User: The target is the DUF2513 domain-containing protein from Pelomicrobium methylotrophicum.

Target sequence: MSTRPAASICWRSTTPTSGAEVRLDWECARAILKALEDLPEPEGRLMPGDVAGWPWQVVSHHIELLGEAGLIKAQCVRALGTEPLCYGQRLTFAGHELLSAMRQQTLWNRVKARVRDAGLEMTVEAIKSAAAAIARELIGG

Starting minibinder: DFLEKFKGKSLKEKYKILRKYYDENKDEVVKASGDLSEEDFEIRFEQAERMLKKEEEFGEETIEDYLDKFIEGMNEIVEKMQ

Predicted structure:
Amino acid sequence: MSTRPAASICWRSTTPTSGAEVRLDWECARAILKALEDLPEPEGRLMPGDVAGWPWQVVSHHIELLGEAGLIKAQCVRALGTEPLCYGQRLTFAGHELLSAMRQQTLWNRVKARVRDAGLEMTVEAIKSAAAAIARELIGG
Amino acid sequence: DFLEKFKGKSLKEKYKILRKYYDENKDEVVKASGDLSEEDFEIRFEQAERMLKKEEEFGEETIEDYLDKFIEGMNEIVEKMQ
């Protein structure tokens, strides 16, 4: 059996379990927001099983966080021997506004670069501010 | 024995057995759960369906872990019904 020193406790993958620190993954958040906008039915729901590329538990947790942030309407069902299962119902107005900065890959890449170059952490406000600045540059020439 | 129904079954078979049992015993299962609604169960089934549709992307091991935990949770409820 491979032993892991105490230092390995500080590293985390994108698949957290109990006791793990979970960081917001903005690519996961973007995938959720885009998927909610693209829901084929107004009464449909976005399940963690609809968003591949991350463990379903990670997607479920991001759905919960985005709901708590007021960017989406989300619901979480109670645990049945497992982690809570959260699903998305729709974007809020704030969610739609944020997605406008993230929807198109070229703009999103520019937003990320601008936030990074400013030395800032990625936050909702940083994303919106960067997108607004880019938009002003494009419009104003 | 409830758990015995699932031994040696494929992922799709596990889903179908669990779904059938729930559909046939819905009222009793919901009541015995205490605080879970029909919607809570349906959402859990829907998640399984979504992952099964993307089996190659999620992997069999991930889907089986989800289903086995769901089955164990259901077993706890079934034991209360007896």

Model: All structures and binding outcomes here are computed, and none has been checked by experiment.

User: What does Arg44→Leu do in the binder's third helix?

Model: It is predicted to be tolerated. Arginine hydrogen-bonds to the target's Thr82 and the backbone of Arg78 and Glu83, and rests against Leu80 and Leu85. Leucine trades those bonds for nonpolar contact with Val77 and Leu80, apparently an even exchange. The parent sequence stays.

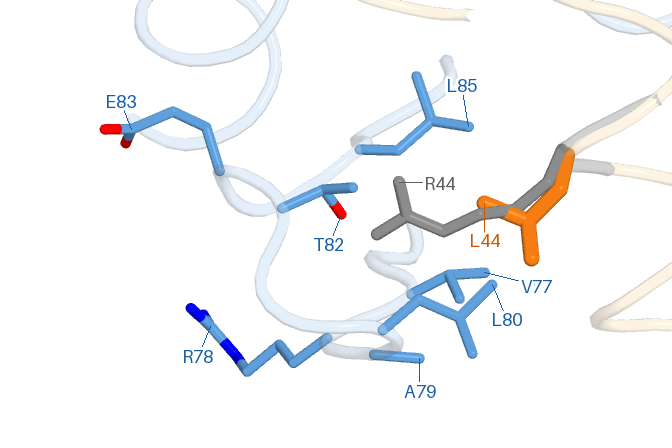
Arg44→Leu near the target's Val77, Leu80 and Glu83, with the old side chain gray, the new one orange and target residues blue. Here and below, any dashes link polar atoms that lie close in one sampled model; some don't hold up in repeat predictions, and the text doesn't count them.

User: What about Arg50→Tyr + Phe70→Lys, in the third and fourth helices?

Model: Predicted binding is much weaker, and the binder docks differently. Arg50 had lain along the target's Met47 and Gly49 and formed a salt bridge with Asp50; tyrosine instead meets Trp56 and the Glu83 backbone. Binder position 70 leaves the target's Leu80 and, as lysine, pairs with Asp50. Neither swap can be blamed alone, and both are dropped.

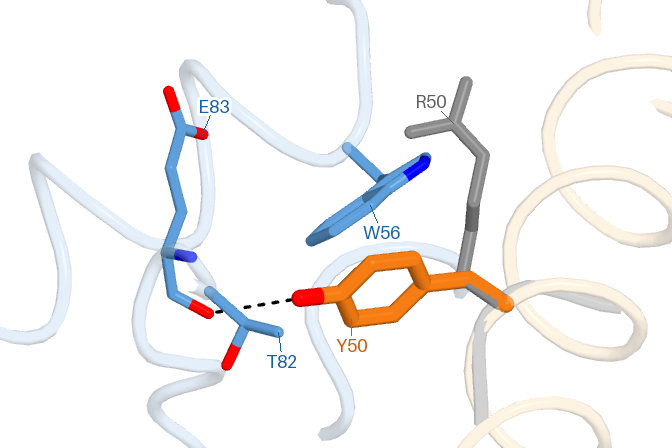
Arg50→Tyr near the target's Trp56 and Glu83, with the old binder overlaid on the new pose.

User: And Arg50→Gln by itself?

Model: This design comes out behind in the prediction. Shorter and uncharged, glutamine loses the salt bridge and only grazes the target's Met47 and Asp50. Arginine's reach and charge both seem useful here, so it stays.

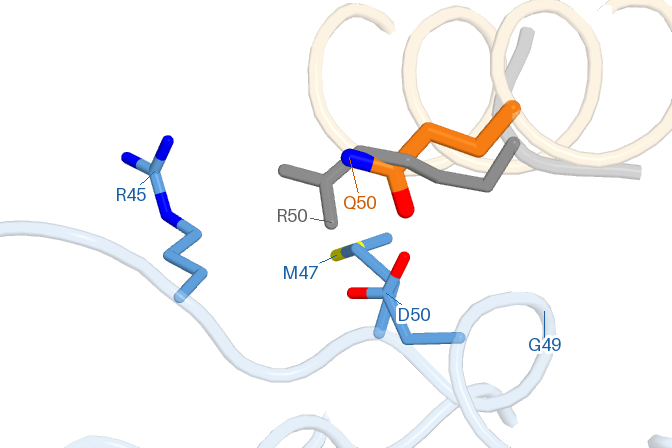
Arg50→Gln beside the target's Met47, Gly49 and Asp50.

User: How does Glu46→Tyr fare, one helical turn earlier?

Model: It is expected to be a weaker binder and is set aside. Tyrosine retains contact with the target's Met47 but gives up glutamate's salt bridge to Arg45, while the binder's Ile43 loses Met47. The ring seems a poor substitute for a polar partner to Arg45.

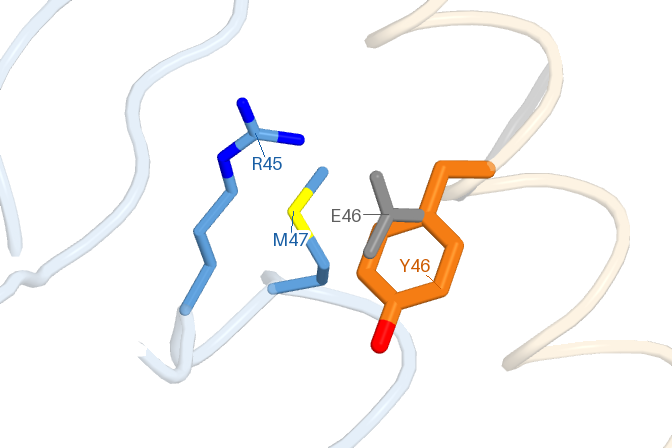
Glu46→Tyr by the target's Arg45 and Met47, with the old binder overlaid on the new pose.

User: What happens next door with Gln47→Asn?

Model: Predicted binding is stronger, making this the parent sequence. Both amides hydrogen-bond to the target's Gly49 backbone and touch Leu85, but asparagine contacts Met47 where glutamine contacted Pro48. Elsewhere, the binder's Phe58 gains the target's Val51 and the binder's Asp65 bonds to Gln57, though Ile43 slips off the target's Leu85. The shorter amide may let the surfaces settle together better.

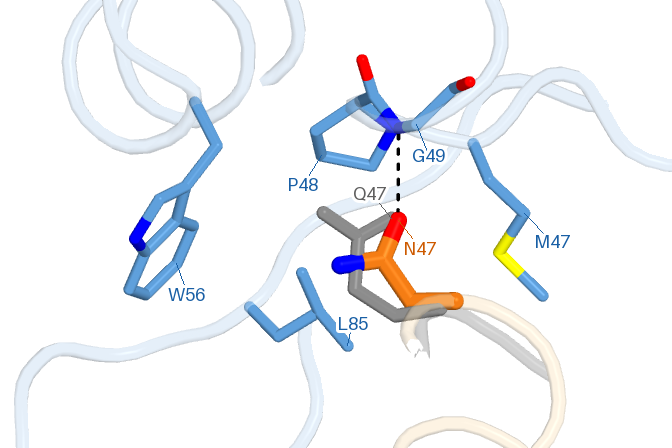
Gln47→Asn among the target's Met47, Pro48, Gly49 and Leu85.

User: What does Lys69→Arg do in the fourth helix?

Model: The prediction is essentially unchanged, so lysine stays. It only skims the target's Gln57, whereas arginine hydrogen-bonds to Thr82 and forms a salt bridge with Glu83. These added contacts bring no evident benefit.

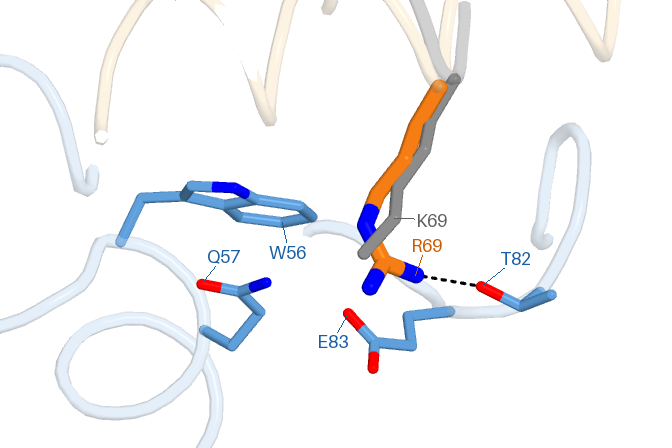
Lys69→Arg with the target's Gln57, Thr82 and Glu83.

User: And Asp35→Gln + Phe70→Trp?

Model: The pair is predicted to be damaging and is discarded. In a binder loop, Asp35's salt bridge to the target's Arg78 becomes a hydrogen bond. Tryptophan hardly reaches the target's Leu80, which phenylalanine had covered, and the binder's Arg44 loses Leu80 too. Either the lost charge or the looser packing could be responsible.

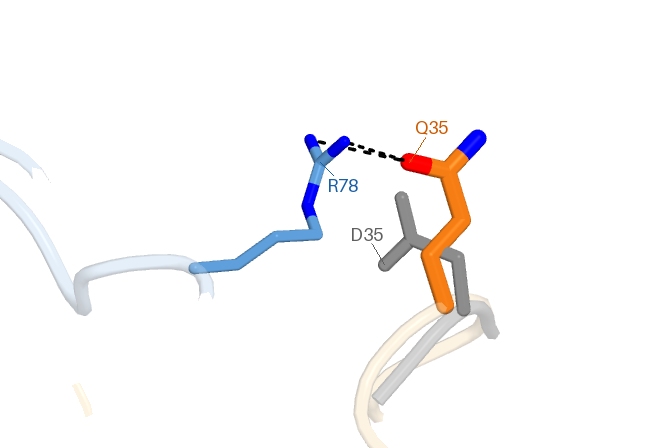
Asp35→Gln beside the target's Arg78, with the old binder overlaid on the new pose.

User: How about Phe58→His, in the loop after the third helix?

Model: It comes out ahead in the prediction and becomes the parent sequence. Phenylalanine lay against the target's Gly49, Val51 and Ala52. Histidine lets go of Val51 but adds a hydrogen bond to the Gly49 backbone, which phenylalanine's ring cannot make. That plausibly outweighs losses elsewhere, including the salt bridge from the binder's Glu39 to the target's Arg45.

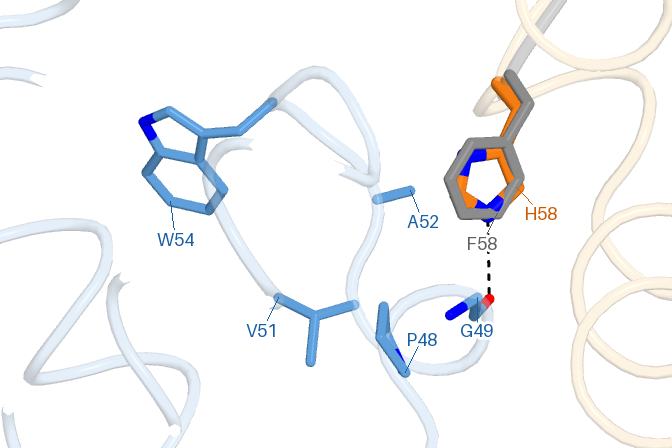
Phe58→His beside the target's Gly49, Val51 and Ala52.

User: What does Lys69→Ala do?

Model: It is predicted to be tolerated, leaving the parent sequence as it is. Lysine now leans on the target's Thr82, while alanine just brushes Thr82 and Leu80. With arginine also neutral, this position appears to contribute little.

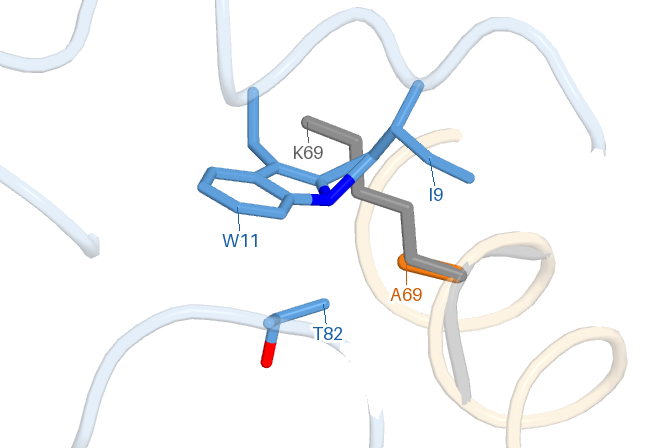
Lys69→Ala near the target's Thr82, with the old binder overlaid on the new pose.

User: What about Asn47→Ile?

Model: This is expected to be a far weaker binder and is dropped. Isoleucine touches the target's Met47, Pro48 and Leu85, as asparagine does in this parent, but its side chain cannot hydrogen-bond to Gly49. The binder's Arg50 also loses contact with Gly49. Nonpolar contact alone apparently cannot replace the amide.

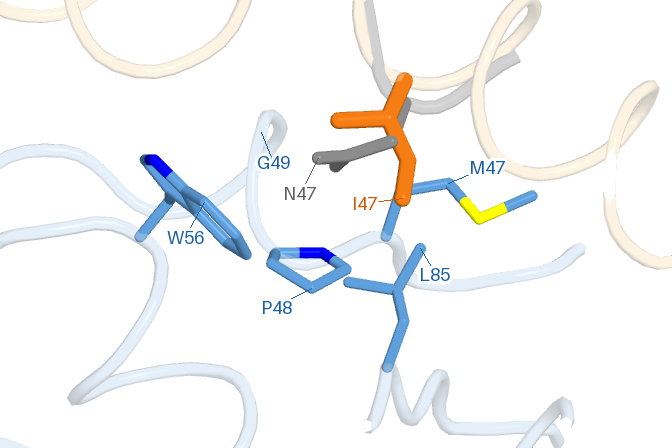
Asn47→Ile among the target's Met47, Pro48, Gly49 and Leu85.

User: And Asn47→Phe?

Model: Predicted binding is weaker, though less severely than with isoleucine. The ring keeps asparagine's nonpolar contacts and adds the target's Trp56, perhaps partial compensation. Yet the Gly49 bond again disappears, and the binder's Arg50 sits less snugly against the target's Gly49 and Asp50. Asparagine stays.

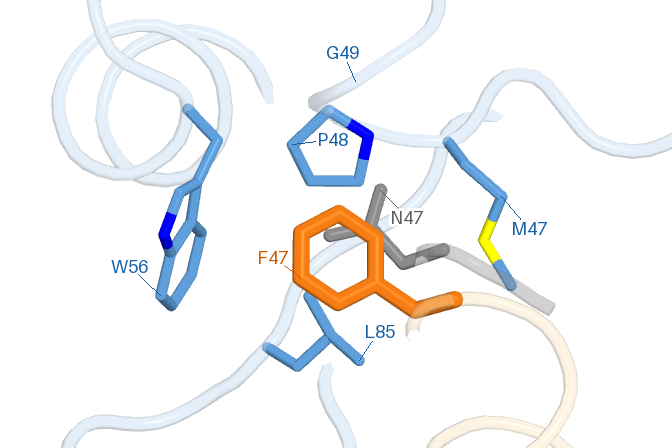
Asn47→Phe with the target's Pro48, Gly49, Trp56 and Leu85.

User: How does Glu39→Phe + Arg44→Met fare in the third helix?

Model: Together they are predicted to be advantageous, and both enter the parent sequence. Glu39 had only faint contact with the target's Arg45 and Tyr87; phenylalanine settles against Val77 and Tyr87. Methionine gives up arginine's bond to the target's Glu83 backbone, keeps Leu80 and Leu85, and adds Ala79. Fuller coverage of this hydrophobic patch may explain the gain, but neither swap can be credited separately.

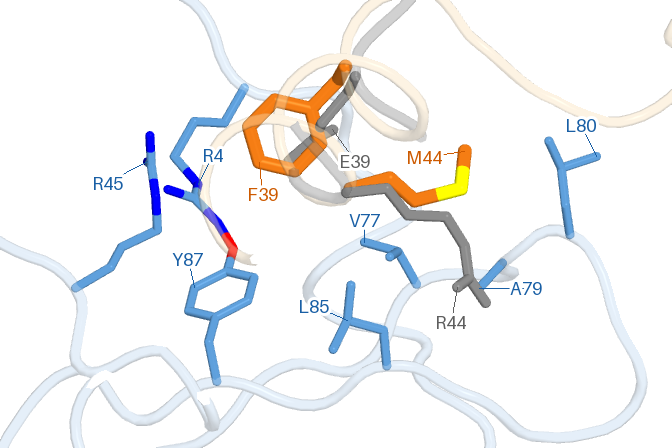
Glu39→Phe + Arg44→Met near the target's Val77, Ala79, Leu80, Leu85 and Tyr87, with the old binder overlaid on the new pose.

User: What does Glu46→Gln do?

Model: It comes out level in the prediction, so glutamate remains. Glutamine keeps the target's Met47 and replaces the Arg45 salt bridge with a hydrogen bond. Given the tyrosine result, a polar link to Arg45 seems to matter more than charge.

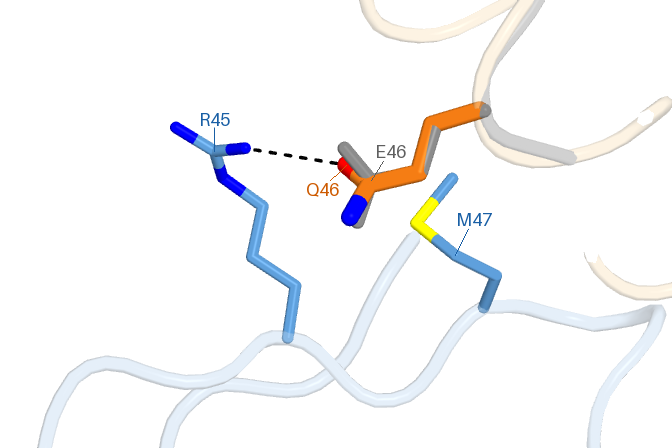
Glu46→Gln beside the target's Arg45 and Met47.

User: And Glu28→Ala, in the second helix?

Model: Predicted binding is about the same. Neither residue has lasting contact with the target, and the swap is not kept.

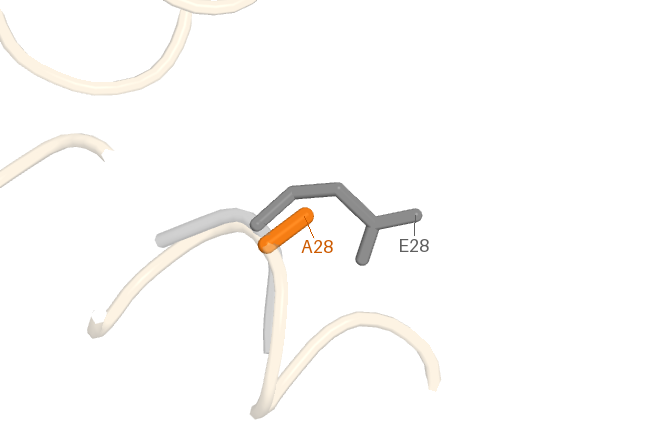
Glu28→Ala, with no target residue near enough to draw.

User: What about Leu36→Ile, in the loop before the third helix?

Model: The swap is predicted to be tolerated but is not adopted. Leucine touches the target's Arg78 and Leu80, isoleucine only Leu80, suggesting that the Arg78 contact is dispensable here.

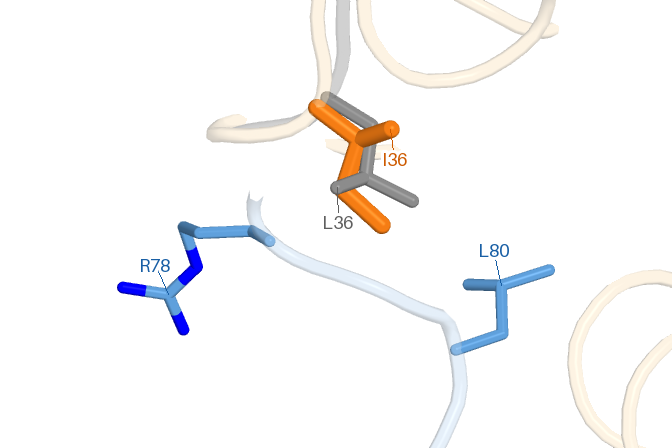
Leu36→Ile near the target's Arg78 and Leu80.

User: How does Lys7→Glu fare?

Model: It is expected to bind about as well, and lysine stays. The charge reverses in a binder loop, at a position with no persistent target contact before or after.

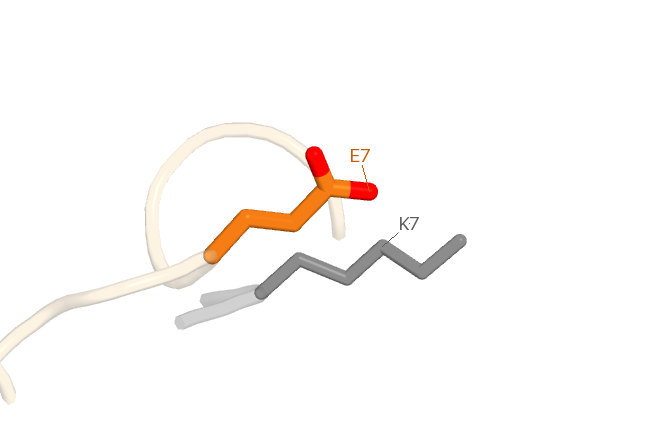
Lys7→Glu, with no target residue within drawing range.

User: Which design is best overall?

Model: The one carrying Glu39→Phe + Arg44→Met + Gln47→Asn + Phe58→His. Its predicted binding is far stronger than the starting design's, and its interface is modelled with confidence.

Final sequence: DFLEKFKGKSLKEKYKILRKYYDENKDEVVKASGDLSEFDFEIMFENAERMLKKEEEHGEETIEDYLDKFIEGMNEIVEKMQ

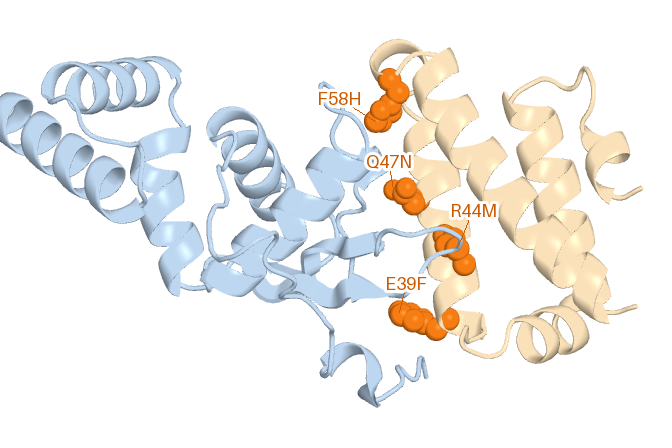
The final complex, with the target pale blue, the binder pale orange and side chains that differ from the start as orange spheres.

User: What does this target want from a binder?

Model: The predictions favor hydrogen bonds to the target's Gly49 backbone, from a small amide at binder position 47 and histidine at 58. Nearby, they favor the binder's Arg50 opposite the target's Asp50, and glutamate or glutamine at 46 facing the target's Arg45.

They also favor nonpolar cover for the target's Val77, Ala79, Leu80, Leu85 and Tyr87, supplied by the binder's Phe39 and Met44, tried only as a pair, alongside Leu36, Ile43 and Phe70. The binder's Asp35, which pairs with the target's Arg78, and Phe70 seem worth keeping, though neither was changed alone. Binder positions 7, 28 and 69 look permissive.

The predictions disfavor hydrophobic side chains at binder position 47, tyrosine at 46, and giving up the arginine at 50.